A binder for this site has to cope with two kinds of chemistry at once. The target, a protein kinase domain-containing protein from the olive family (Oleaceae), offers helices and loops where leucines, isoleucines and aromatic rings lie close to lysines and arginines. The problem is to cover the oily groups without stranding a charge. Every structure here is computed, and every change in binding is a prediction rather than a measurement.

The target sequence is: MEWVKRKIRFLKRRNEKLSPWYIENGGKLLEGLIASSNGKYNIPYRVFTVEELNKAANYDFTGVSSDDSRLVMVDGTGYYISGIFQQRSILVKKFYGYATEDKGASYAVNDMVITVLMNRHKNALKVLACCLDLEIPAIIYEIGISYGLLHDLLFRRKEGNFKNNIGRSLSWSNRLKIATDVANVVVYLHTAFPTPIIHRDLSKQNIVIDHHGVAKLVDFSLCIALPPGESKVELELDVVAIRKGYVDPEYMTSGIITEKCDVYAFGIILLELLTGLMGQRLYLVDDQPILLPEYVKNHVDKNELSKIFDPTILGERSKIEQEQQLQAFSKLALRCTRDIGADRPEIIDVAKELVRIQRSVNPF

The starting design, a 76-residue minibinder, is: MSSSSSKRKEYIEQIAEELKSILKKYERSHSHHGHHGHHDDDEDQKEEIDSQLTLIVALLESLGVDAEDFFDEVVS

Each mutant is built on the best design so far, the template, and compared with it. All mutations are in the binder.

Do the predictions advise against E47R with E68R? E47, in helix 2, has no steady partner, while E68, in helix 3, forms salt bridges with the target's R9 and K12. Yes, predicted binding drops, and the template stays. The mutant cannot be placed on the target with confidence. An arginine at 68 would face positive charges, so repulsion is a likely cause, though E47R may contribute.

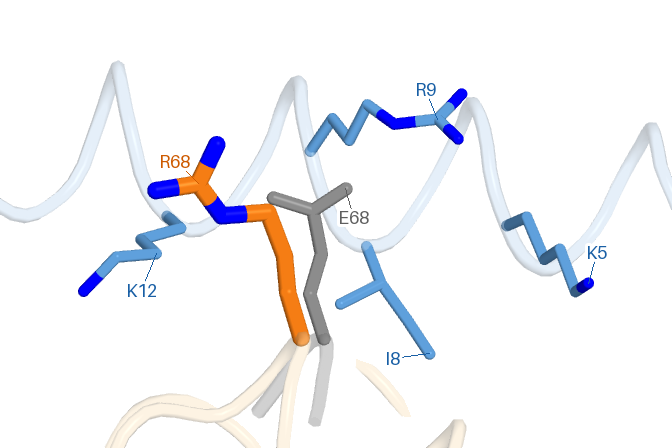
E68R near the target's K5, R9 and K12, with the old side chain gray, the new one orange and target residues blue. Each close-up shows one of several predicted models, with close polar atoms joined by dashes; some don't hold up in repeat predictions, and the text doesn't count them.

Would trading the template for the D50E and L59W mutant improve our hit? Both positions are in helix 2, where D50 pairs with the target's K7 and L59 touches its L30. Yes, it is a predicted improvement, and both mutations are kept. E50 holds the salt bridge and also reaches the target's W3, while W59 spreads across L30, L33, Y41 and I43. The broad ring probably buries more oily surface, but the longer acid may share the credit.

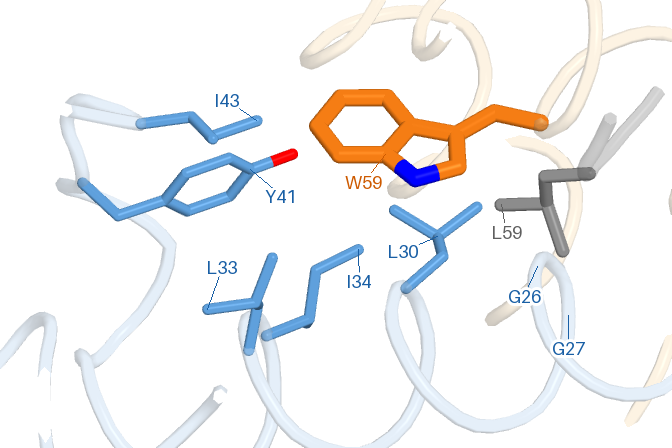
L59W with the target's L30, L33, Y41 and I43.

Do L53R and L63I leave predicted affinity intact? In helix 2, L53 rests against the target's V4 and I8, and L63 only grazes its L30. No, computed affinity falls sharply, and the mutant is dropped. No reliable binding arrangement emerges. Arginine at 53 would push a charge into a hydrophobic patch beside the target's positive K7, which looks more disruptive than exchanging leucine for its isomer.

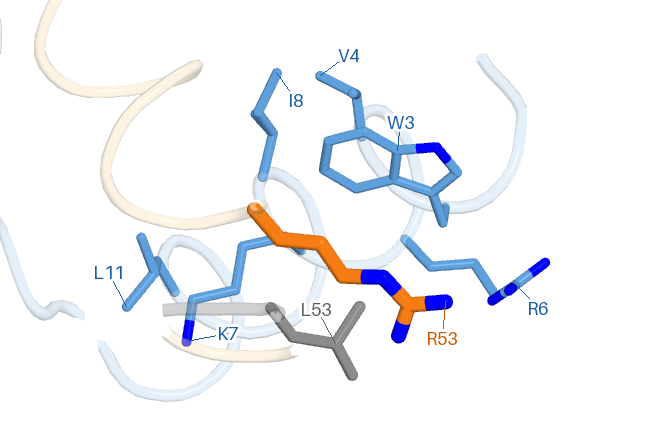
L53R among the target's V4, K7, I8 and L11.

Quick question: do L19Y and L55Y make the modelled binding any better? L19, in helix 1, has no lasting target contact, whereas L55, in helix 2, nestles against the target's L29, I43 and V47. No, it is predicted to be far worse, so the template stands. The model finds no convincing complex. Tyrosine may fit the leucine's pocket badly, or the change at 19 may disturb the binder's own fold.

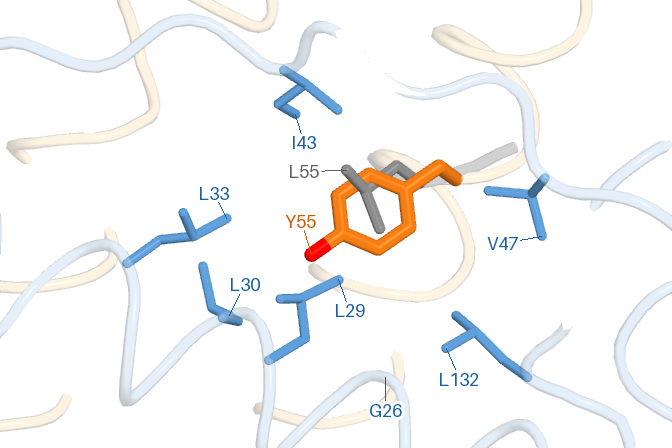
L55Y with the target's L29, I43 and V47.

Should Y26H with W59F be avoided? Y26, in helix 1, lies against the target's W3 and V4, and W59 covers its L30, L33, Y41 and I43. Not necessarily: the pair is predicted to be about neutral, and the template is unchanged. H26 keeps the same partners, while F59 shifts to the target's G27, L30 and E31. The binder's I15 and E18 also pick up the target's I34 and Y41, respectively. Other rings seem workable at both positions, perhaps helped by those added contacts.

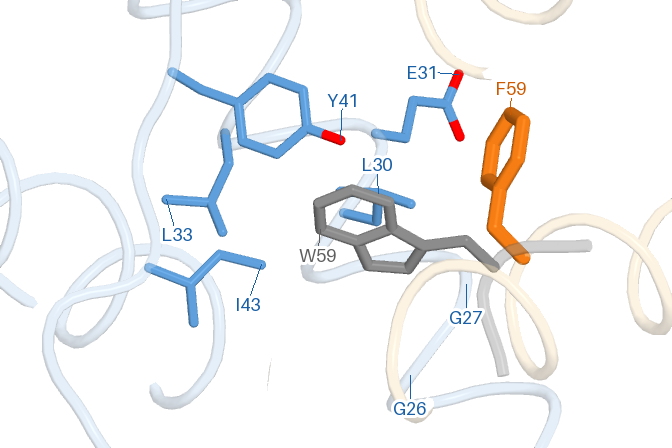
W59F with the target's G27, L30, E31, L33, Y41 and I43.

Would the E27D and L53V mutant be a step up from the template? E27, in helix 1, just brushes the target's M1, and L53 sits against its V4 and I8. No, it is a large predicted setback and is discarded. Its position on the target is uncertain. Valine is still hydrophobic, but it is shorter and less comfortable in a helix. Together with the arginine result, this suggests that 53 needs leucine's shape as well as its oiliness, though neither mutation was tested alone.

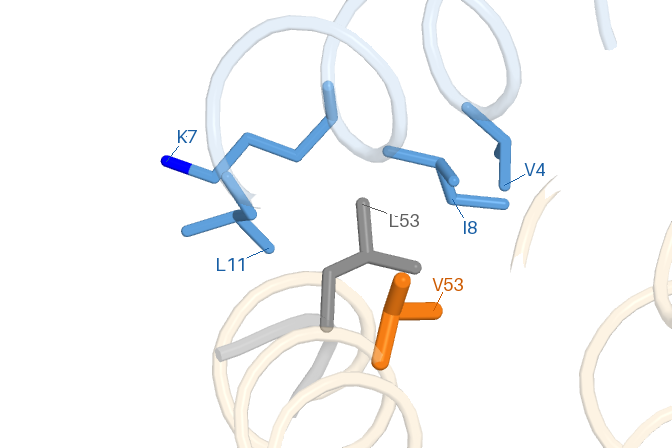
L53V near the target's V4, K7, I8 and L11.

Does computed affinity hold steady with E61K and A67M? E61, in helix 2, hydrogen-bonds to the target's N15 and touches its I23, while A67, in helix 3, makes glancing contact with its I8. No, predicted affinity drops steeply, and neither mutation stays. There is no trustworthy complex to inspect. Lysine could be repelled by the target's nearby K12, and methionine could crowd a space that suits alanine.

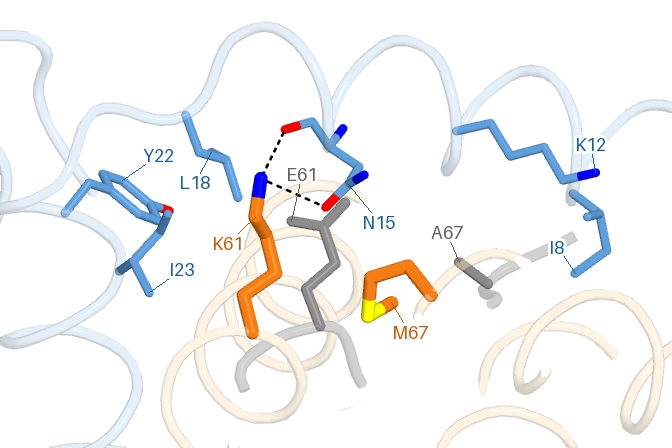
E61K and A67M with the target's I8, K12, N15 and I23.

Are L55V and E68V expected to make the binder grip better? L55 contacts the target's L29, I43 and V47, and E68 pairs with its R9 and K12. No, predicted binding is worse, and we keep the template. V55 reaches only I43, and V68 touches R9 but cannot form salt bridges. The binder's Q52 gains a hydrogen bond to the target's N42, and its S62 meets the target's I23, but these apparently cannot repay the lost packing and charge pairing.

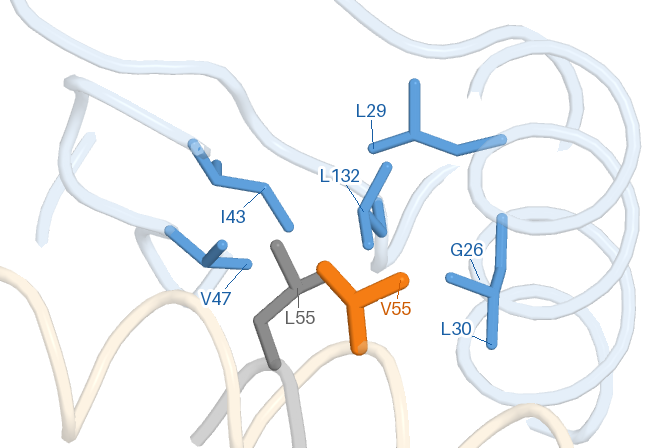
L55V with the target's L29, I43 and V47.

Is Y11H with K46I a combination to steer clear of? Y11, in helix 1, lies across the target's L30, E31 and I34, and K46, in helix 2, leans on its W3. Yes, predicted binding falls a long way, so the template remains. The modelling cannot settle on how this mutant docks. A smaller, more polar histidine may cover L30 and I34 poorly, and branched isoleucine may strain helix 2.

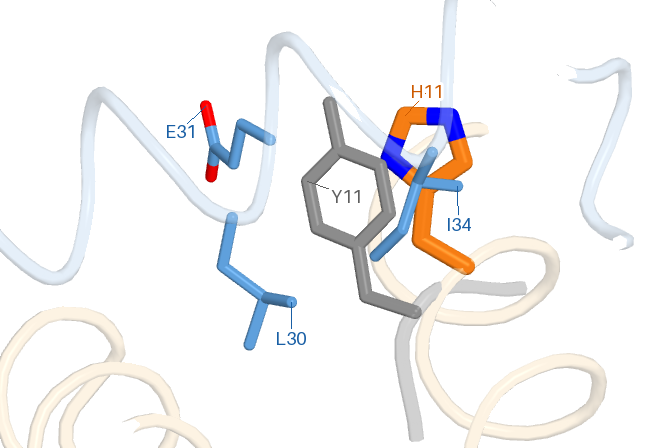
Y11H beside the target's L30, E31 and I34.

Would switching to the Y26F and L55W mutant improve our hit? Y26 contacts the target's W3 and V4, and L55 its L29, I43 and V47. No, it is a predicted setback and is not carried forward. F26 keeps its partners. W55 keeps the leucine's too, adds the target's Y45, C130 and L132, and hydrogen-bonds to the Y45 backbone, while the binder's S62 meets the target's I23. The contacts do not explain the loss. Still, smaller and larger residues at 55 have both appeared in poorer mutants, hinting that leucine is a good fit.

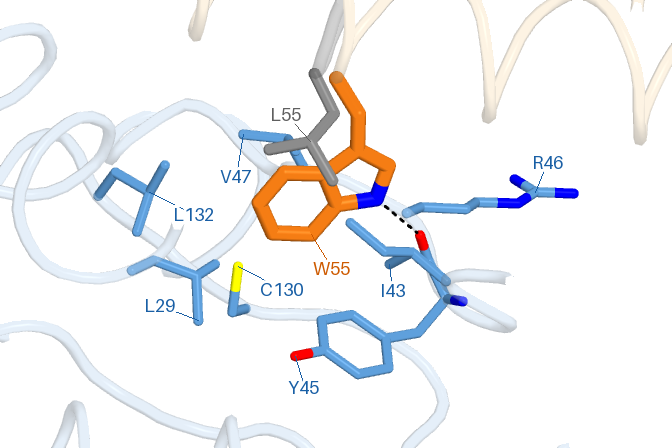
L55W with the target's L29, I43, Y45, V47, C130 and L132.

Do W59D and D66E preserve the predicted affinity? W59 covers the target's L30, L33, Y41 and I43, while D66, in the loop before helix 3, forms a salt bridge with its K12. No, computed affinity plunges, and the mutant is set aside. It yields no dependable bound structure. D66E retains its charge, so the likelier cause is a small acid at 59, facing an oily surface where both tryptophan and phenylalanine are tolerated.

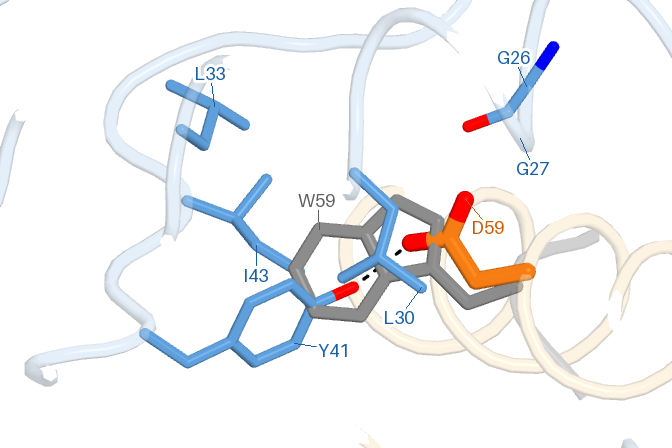
W59D facing the target's L30, L33, Y41 and I43.

Do E18Q and E61Q strengthen the modelled binding? E18, in helix 1, skims the target's Y41 and N42, and E61 hydrogen-bonds to its N15 and touches its I23. Yes, predicted binding goes up, and this becomes the template. Q18 settles against Y41 and hydrogen-bonds to its backbone. Q61 keeps the N15 bond and the I23 contact and adds a bond to the backbone of the target's K12, and the binder's S62 also meets I23. Unlike glutamate, glutamine can donate a hydrogen bond to a backbone carbonyl, which may help at either position.

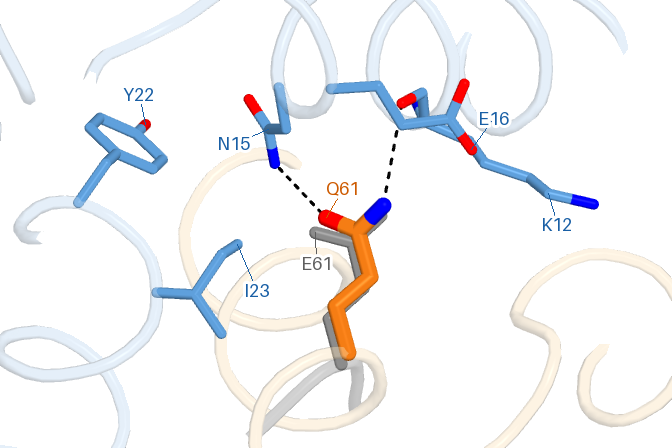
E61Q with the target's K12, N15 and I23.

Should we avoid A58N with S62A? In helix 2, A58 rests on the target's Y22 and S62 on its I23. No, the pair boosts predicted binding, and both mutations join the template. N58 stays against Y22 and adds a hydrogen bond to its backbone. A62 only brushes the target's I23 and G27, and the binder's Q61 loses its bond to the K12 backbone. The gain may come from the new hydrogen bond, from alanine's preference for helices, or from both.

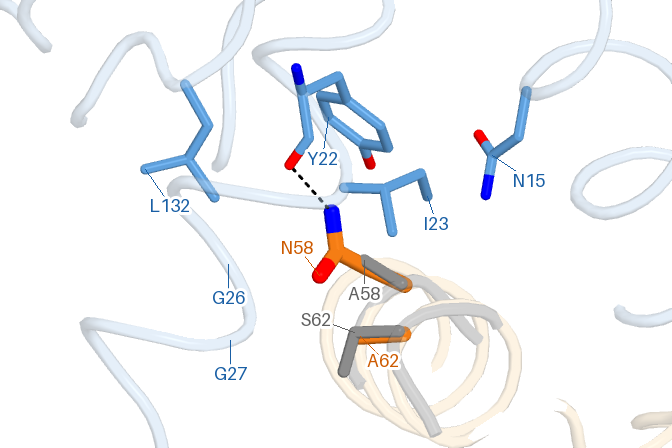
A58N and S62A near the target's Y22, I23 and G27.

Would replacing the template with the Q14F and K46L mutant improve our hit? Q14, in helix 1, touches the target's I34 and G39, and K46 its W3. Yes, it is a predicted improvement, and both are adopted. F14 extends those contacts to the target's L30 and L33, and L46 stays on W3. The binder's Q18 stops leaning on Y41 but gains hydrogen bonds to N42 and the I43 backbone. The binder's Y11 loses the target's E31, and its Q52 loses a bond to N42. Better hydrophobic coverage is a plausible reason. Since K46I was part of a much poorer mutant, oiliness at 46 alone is no guarantee.

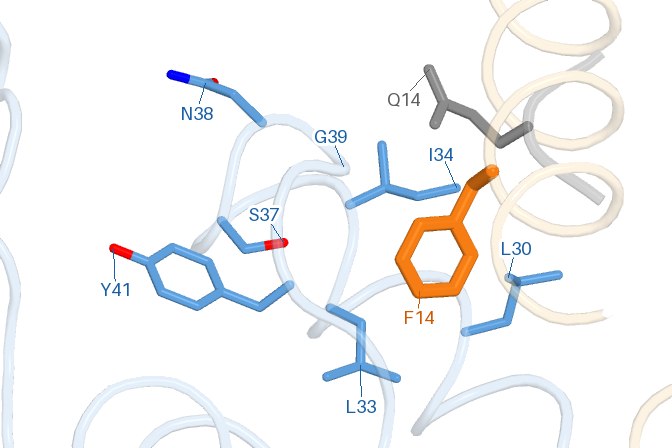
Q14F with the target's L30, L33, I34 and G39.

That mutant is the best overall, carrying Q14F, E18Q, K46L, D50E, A58N, L59W, E61Q and S62A. It is predicted to bind far better than the start, and its interface is modelled with confidence.

The final sequence is: MSSSSSKRKEYIEFIAEQLKSILKKYERSHSHHGHHGHHDDDEDQLEEIESQLTLIVNWLQALGVDAEDFFDEVVS

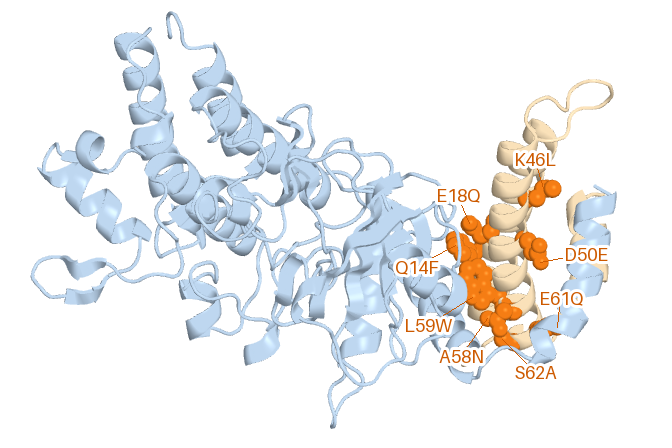
The final complex, with the target pale blue, the binder pale orange and side chains that differ from the start as orange spheres.

So what does this target want? Mutations came in pairs, so each preference is an inference. The predictions favor aromatic rings at binder positions 11, 14 and 59, over the target's oily patch around L30, L33, I34 and I43. They favor leucine at 46 and a ring at 26 against the target's W3, and leucine at 53 against its V4 and I8. Leucine is also preferred at 55, although in the final model it lies against the target's Y22 rather than its earlier partners.

Around these patches, the predictions favor acids at binder positions 50, 66, 68 and 72, facing the target's K5, K7, R9 and K12. Neutral amides suit 18, 58 and 61, within reach of the target's backbone, and alanine serves at 62. The things to avoid are positive charge at 61 or 68, any charge at 53 or 59, shortening the leucines at 53 and 55, and assuming that a bigger side chain with more contacts will be predicted to bind better.